Researcher: The site on this thiol:disulfide interchange protein from an Oceanospirillaceae bacterium is mostly helical and polar, mixing acids and lysines with small residues and exposed backbone. How does an antibody Fv grip such a surface?

The target is MESNKMMKTILKLAVIWLMPLTAIAAEYEAGTHYKVLDRPIKSNSDAIIVNEFFGYSCPHCNAFVPALHNWSKQQSDSVRLVEVPVTFGRSWENYAKAYYIGLQLGILEQTHDAMYNAVHVEKRRILSKKALGKFFAEQGVSEADFENAYNSFDLQNKLRQGKNLTVRAKITSVPSMLVNGKYMVDINMAGSPEGMLAVVDYLVAQEQAK

The starting Fv is VH: EVQLQQSGPELVKPGASVKMSCKASGYTSTFNVIHWVKQKPGQGLEWIGYINPFLGNTKYNEKFKGKATLTSDKSSSTAYMELSSLTSEDSAVYYCARGAPLDYWGQGTLVTVSA VL: DIVMTQSPATLSVTPGDRVSLSCRASQSIDDWLHWYRQKSHESPRLLIKYADELESGIPSRFSGSGSGSDFTLSINSVEPEDVGVYYCQNLYDPPFTFGSGTKLEIK

Backbone model:
């Protein structure tokens, strides 16, 4: 009888010792670490869309780029990062134009990093159409091609779409992230950029489980 | 500081090809395109084209399509120009320059085409 | 192609003279016009960018003016070191053509 009690005790301890082989997922709370939007923003994509809201003049956005890039590379094909430049004012709108013009001309891969470098490393103030034209000339874009992109209907459409998304997602600070059109995360709620990505990972996992 | 160091002079025969280099140094050189400019002895400047050394995309003056080929090696910050089917009309100094505007110029590569 | 026409072809001056060099584009290029000087056996050097912006390190005796298709480089008191060939360049639309140059000489 005592031998069976000792054997059961050893087995219980062995089971407890062997159980925690799974990663312990962090738990986050709505209203504390992220906000649930009252009106979800639907997309036409089967992928889980994760938006990053940013501005080229934002120092914290610039500092966030390496972490965000590494995070994006680690995602499965079912998760897609889509960046949105915010237009909080005239200078922000000018920088947002740089993003969409680079996209329209098929050179965003270069101009995205080049613009952050111009503002934060070279300390340039790119606050006018003329200054944007000079920036794009450095990237090989003729003034004629820049003028066409700057005056295009496509640019106007993309600016309007980005502003609509920013407003509907309740974005008032950057960098901020929106998960699948449902959950908004900012630095204040998450505590740090790394914390923000951890909350985003949690929310993506919740969306994948559905 | 930005510097553009070009390869040394070339003496070549008609019908041959030559490949010259332009090595950029300085912390900002990878974000600017590199332009190429021809100058025949005692003559003016002629724009050949540009290359983005990071992405590898190019733009050519139509006059030089088929004559000049622009390439780059991102890992070494080096742009290259190859001139093919050389004739005496290709004898010139060839400059690379950072654009735009062309604020930093290489020292030039002299190409002499002689039988 | 945008044709850049420079005049005069040669300009002979005395030190201290005020000189003006002309550049004309075959179509409007707004202010996307740049000026370079090439001294004998040297690479060209940028002097004026965007028609009227003085490049860093260039003496204030140099200035540029013009917009559209007619441009002027001025030197308000020529010095012996200003000898060389002056080129204008369109950077509005490719090909990014140069003018034929103006040779500045001292008498």

Modeller: Every structure and outcome here is a computed prediction, not a measurement. Numbering is sequential along each chain; H: and L: mark heavy and light chain residues, and target residues have no prefix. Initially, CDR-H1 lies against D113, A114, N117 and E138, CDR-H2 reaches Q110 and the loop residue G140, and the light chain covers the helix bearing K130, K134 and A137.

Researcher: What does H:N32L + H:P53L + H:A100L do to binding?

Modeller: It is predicted to impair it severely, leaving no reliable pose. H:N32 only grazes E138, H:P53 has no steady contact, and H:A100 in CDR-H3 rests against A137. Leucine may crowd A137, or losing proline may loosen CDR-H2, but the effects cannot be separated.

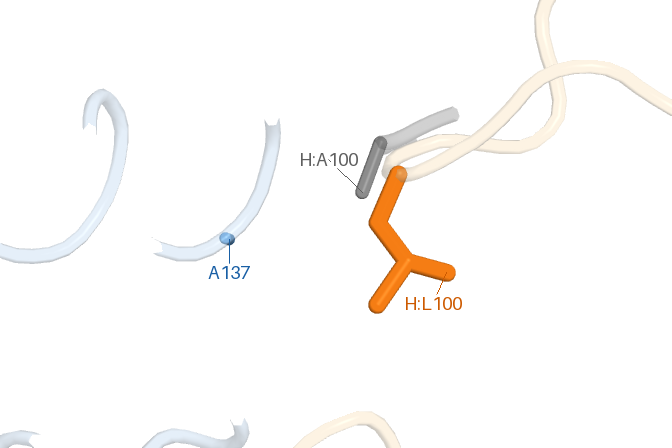
H:A100L beside A137, with the old side chain gray, the new one orange and target residues blue. Here and below, any dashes link polar atoms that lie close in one sampled model; the discussion ignores those that don't recur across predictions.

Researcher: Is H:S29F + H:N32Y + L:Y92K better, worse or the same as the starting design?

Modeller: Better, by prediction, so it becomes the best design so far. H:Y32 hydrogen bonds to E122 and lies against E138, plausibly because tyrosine reaches farther than asparagine. In CDR-L3, L:K92 gives up tyrosine's backbone bonds to E143 and A144 but still touches E143, now with a complementary charge. Position H:29 makes no steady contact either way. The backbone bond to Q110 passes from H:F31 to H:T30, while H:V33 loses G140 and H:L55 loosens from Q110. No single mutation can take the credit here.

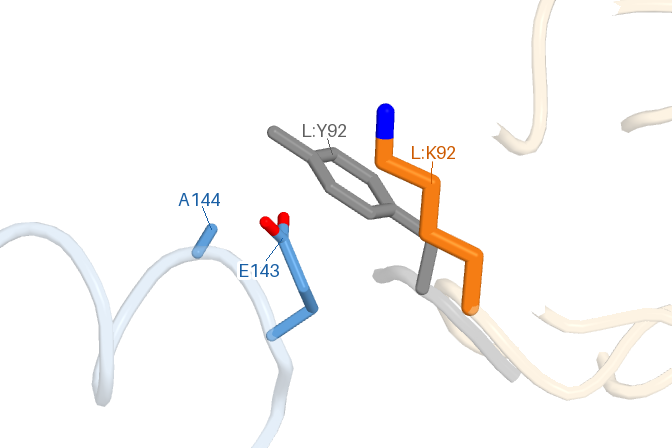
L:Y92K with E143 and A144.

Researcher: Should I prioritize H:T30P + L:Y50R?

Modeller: No; predicted binding falls sharply, and no pose is trustworthy. H:T30 bonds to Q110 through its backbone, which proline would constrain and strip of its amide hydrogen. L:Y50 in CDR-L2 lies against K134, where arginine would bring like charges together. Either could be responsible.

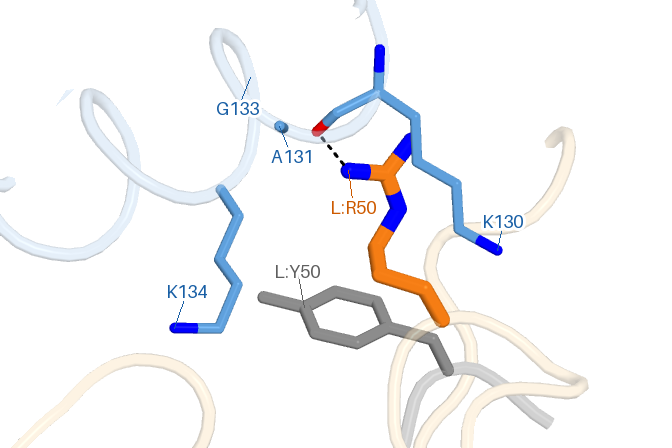
L:Y50R with K130, A131, G133 and K134.

Researcher: Does H:V33L + L:Y50S give the target a stronger partner?

Modeller: No, a far weaker one is predicted, with no dependable pose. H:V33 pairs backbone to backbone with E138 and touches Q139, so a longer side chain might disturb that close approach. Serine would also remove the ring that sits against K134.

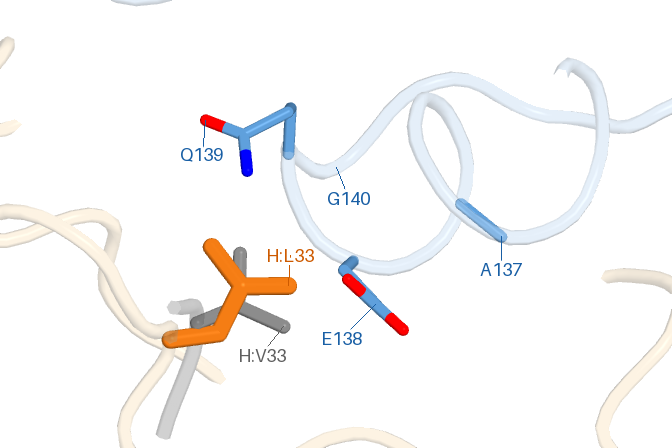
H:V33L with A137, E138, Q139 and G140.

Researcher: Might H:V33Y + L:Y50K bind more poorly?

Modeller: Yes, much poorer binding is expected, again without a settled pose. Tyrosine adds still more bulk beside the E138 backbone pairing, and lysine replaces the ring beside K134 with a positive charge. Both positions change together again, so neither is singled out.

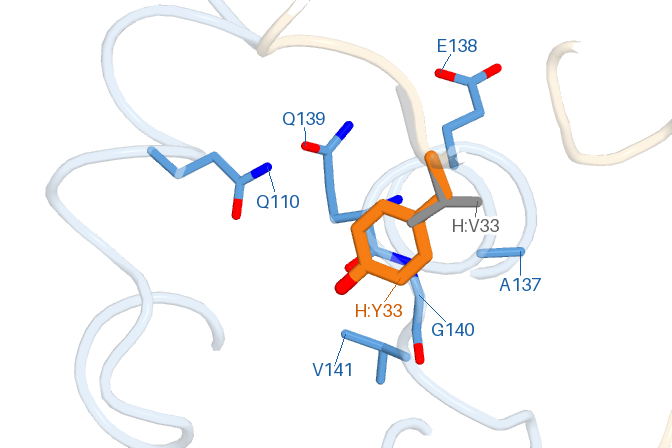
H:V33Y, overlaid on the earlier design's pose, with Q110 and A137 through V141.

Researcher: And the effect of H:A100V + L:E53W?

Modeller: Predicted binding suffers badly, and the pose becomes uncertain. Valine adds branching where alanine meets A137, while tryptophan removes the charge that lets L:E53 form a salt bridge with K134. Crowding and lost attraction are both plausible causes.

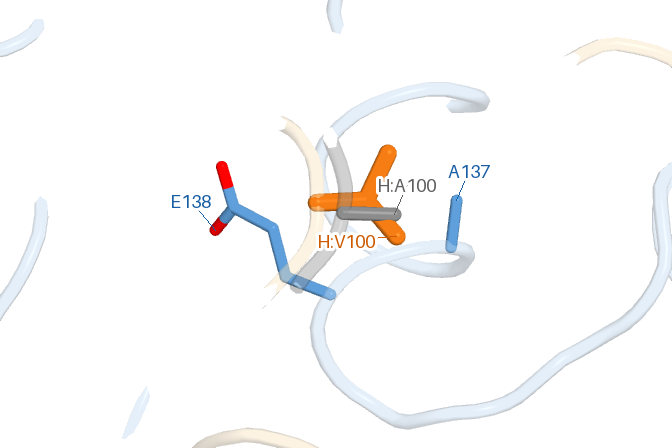
H:A100V with A137 and E138.

Researcher: How does H:P101A compare with the best design so far?

Modeller: It is predicted to bind better and is carried forward. Neither residue steadily touches the target, but the neighbouring H:A100 gains a backbone hydrogen bond and packing with E138, and H:V33 now nestles against E138 too. Removing the proline ring probably lets CDR-H3 settle against the helix.

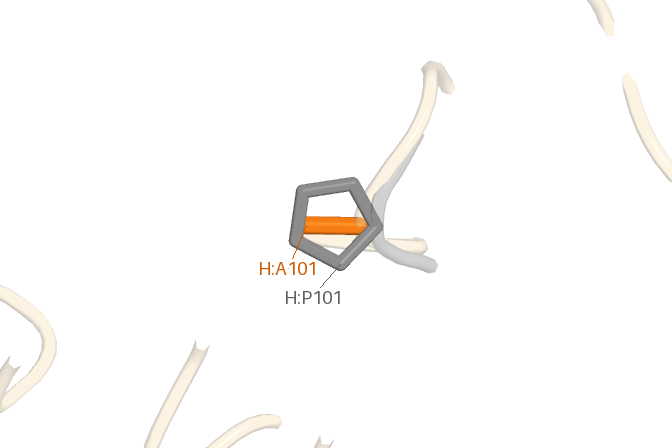
H:P101A, with no target residue close enough to draw.

Researcher: Is H:L55N + L:L33F worth prioritizing?

Modeller: Yes; predicted binding rises, making this the best design so far. In CDR-H2, H:L55 only brushes I107 and Q110, and asparagine just brushes I107. Position L:33 has no steady target contact before or after. These contacts do not explain the gain.

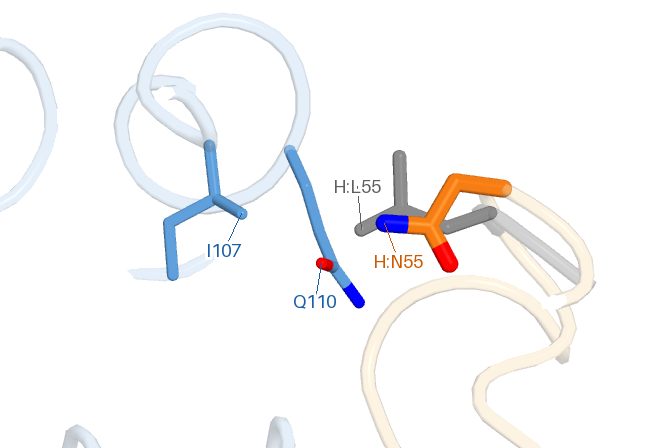
H:L55N with I107 and Q110.

Researcher: Would H:Y32F + H:Y50V + L:Y50R make a stronger partner?

Modeller: No, a much weaker one in the predictions, with no credible pose. Phenylalanine lacks the hydroxyl that H:Y32 offers E122, valine cannot reproduce H:Y50's hydrogen bond to the G140 backbone, and arginine again replaces the ring beside K134. Any of these could contribute.

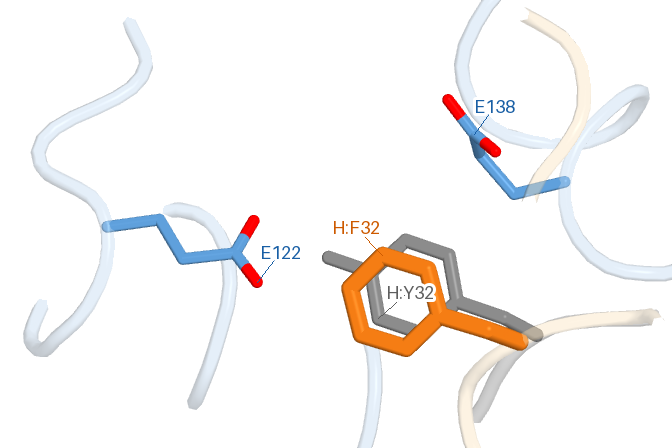
H:Y32F, overlaid on the earlier design's pose, with E122 and E138.

Researcher: Would you expect poorer binding from H:N55R + L:E53H?

Modeller: Yes, this mutant is predicted to be worse. H:R55 makes fuller contact with I107 than asparagine does, but L:H53 loses the salt bridge to K134, and H:V33 no longer packs against E138. I infer that the added contact fails to repay those losses, though neither mutation is isolated.

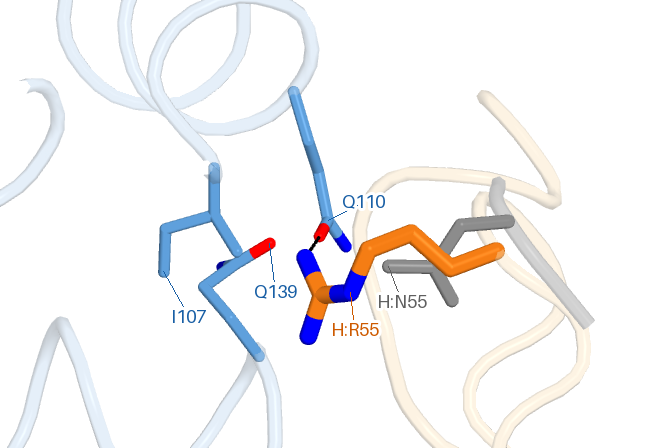
H:N55R with I107, Q110 and Q139.

Researcher: What does H:Y32N do to binding?

Modeller: It is predicted to weaken it greatly. Restoring asparagine loses the E122 hydrogen bond and leaves only a glancing touch on E138. H:T30 also loses its bond to Q110, and H:V33 its packing against E138 and Q139. This single change shows that the tyrosine matters in the model, apparently by seating the whole CDR-H1 loop.

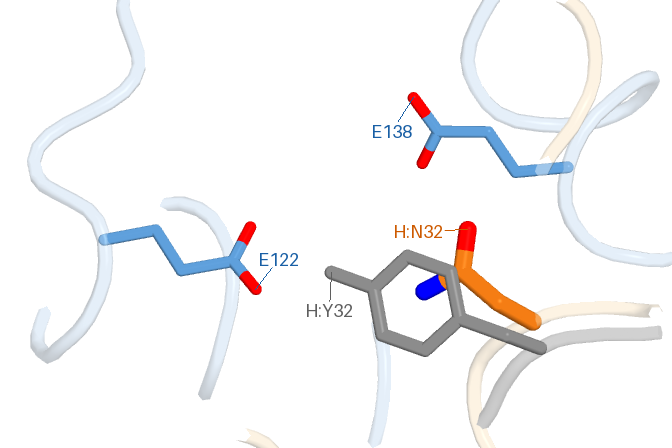
H:Y32N with E122 and E138.

Researcher: Is H:Y32D better, worse or the same?

Modeller: Far worse, by prediction, with no convincing pose. Aspartate, like asparagine, is probably too short to replace tyrosine's contacts, and it adds a negative charge near E122 and E138.

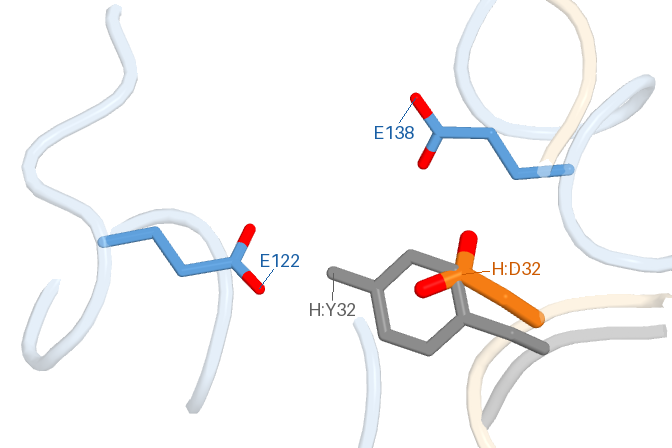
H:Y32D with E122 and E138.

Researcher: Should H:Y50Q be a priority?

Modeller: Not particularly; predicted binding is about unchanged, so the tyrosine stays. H:Y50 lies against G140 and hydrogen bonds to its backbone, whereas glutamine hardly reaches it. H:K59 picks up a bond to that backbone, which may compensate.

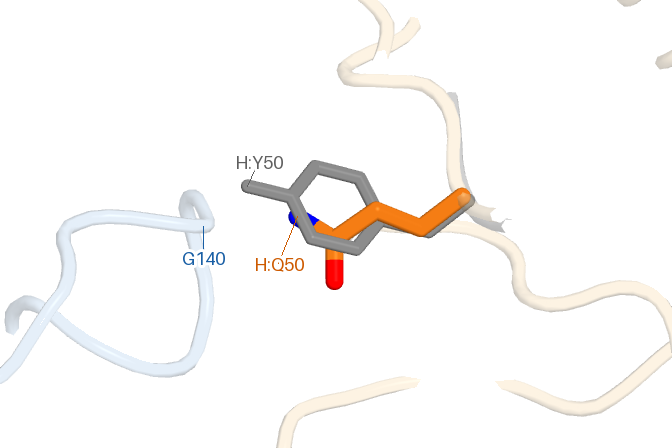
H:Y50Q with G140.

Researcher: Does H:F31Y + H:A100Y + L:W32F yield a stronger partner?

Modeller: No, a far weaker one is expected, and no pose is reliable. H:F31 rests on D113, A114 and N117, where an added hydroxyl may not fit. Tyrosine is far bulkier than H:A100, which sits against A137 and E138. Phenylalanine shrinks the surface that L:W32 spreads over K134, A137 and E143. Their separate effects are unknown.

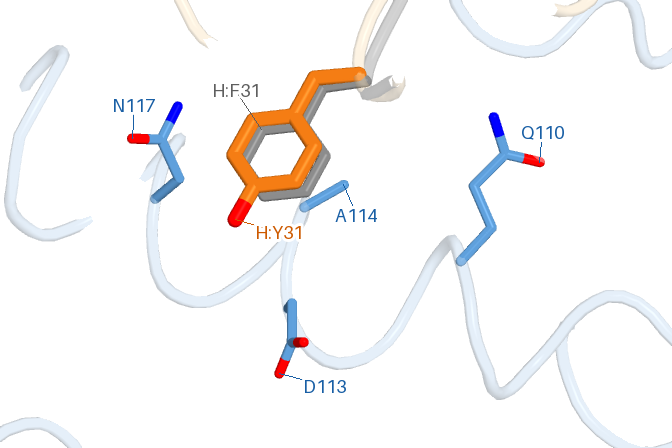
H:F31Y, overlaid on the earlier design's pose, with Q110, D113, A114 and N117.

Researcher: Which design comes out best overall?

Modeller: The one carrying H:S29F + H:N32Y + H:L55N + H:P101A + L:L33F + L:Y92K. It is predicted to bind far better than the start, with a confidently modelled interface.

Its sequence is VH: EVQLQQSGPELVKPGASVKMSCKASGYTFTFYVIHWVKQKPGQGLEWIGYINPFNGNTKYNEKFKGKATLTSDKSSSTAYMELSSLTSEDSAVYYCARGAALDYWGQGTLVTVSA VL: DIVMTQSPATLSVTPGDRVSLSCRASQSIDDWFHWYRQKSHESPRLLIKYADELESGIPSRFSGSGSGSDFTLSINSVEPEDVGVYYCQNLKDPPFTFGSGTKLEIK

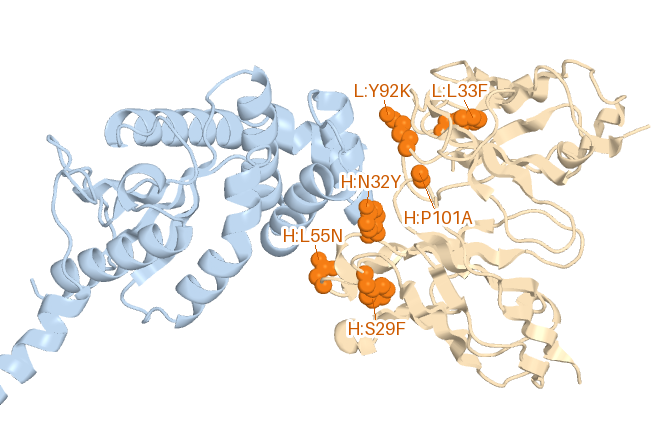
The final complex, with the target pale blue, the binder pale orange and side chains that differ from the start as orange spheres.

Researcher: What does this target want from a binder?

Modeller: The predictions most clearly favor tyrosine at H:32, spanning E122 and E138, and alanine over proline at H:101. They keep compact H:V33 and H:A100 making backbone bonds to E138, with aromatic H:F31 over A114 and L:W32 and L:Y50 against K134. H:T30 and H:N52 hydrogen bond to Q110. Charges pair up in the final model: L:D31 with K130 and K134, L:E53 with K134, and L:K92 with E143. H:50 accepts glutamine as well as tyrosine.

The predictions argue against short polar or acidic residues at H:32. They also disfavor bulk at H:33 or H:100, proline at H:30, and replacing L:Y50 or L:E53, though those warnings come only from combined mutations.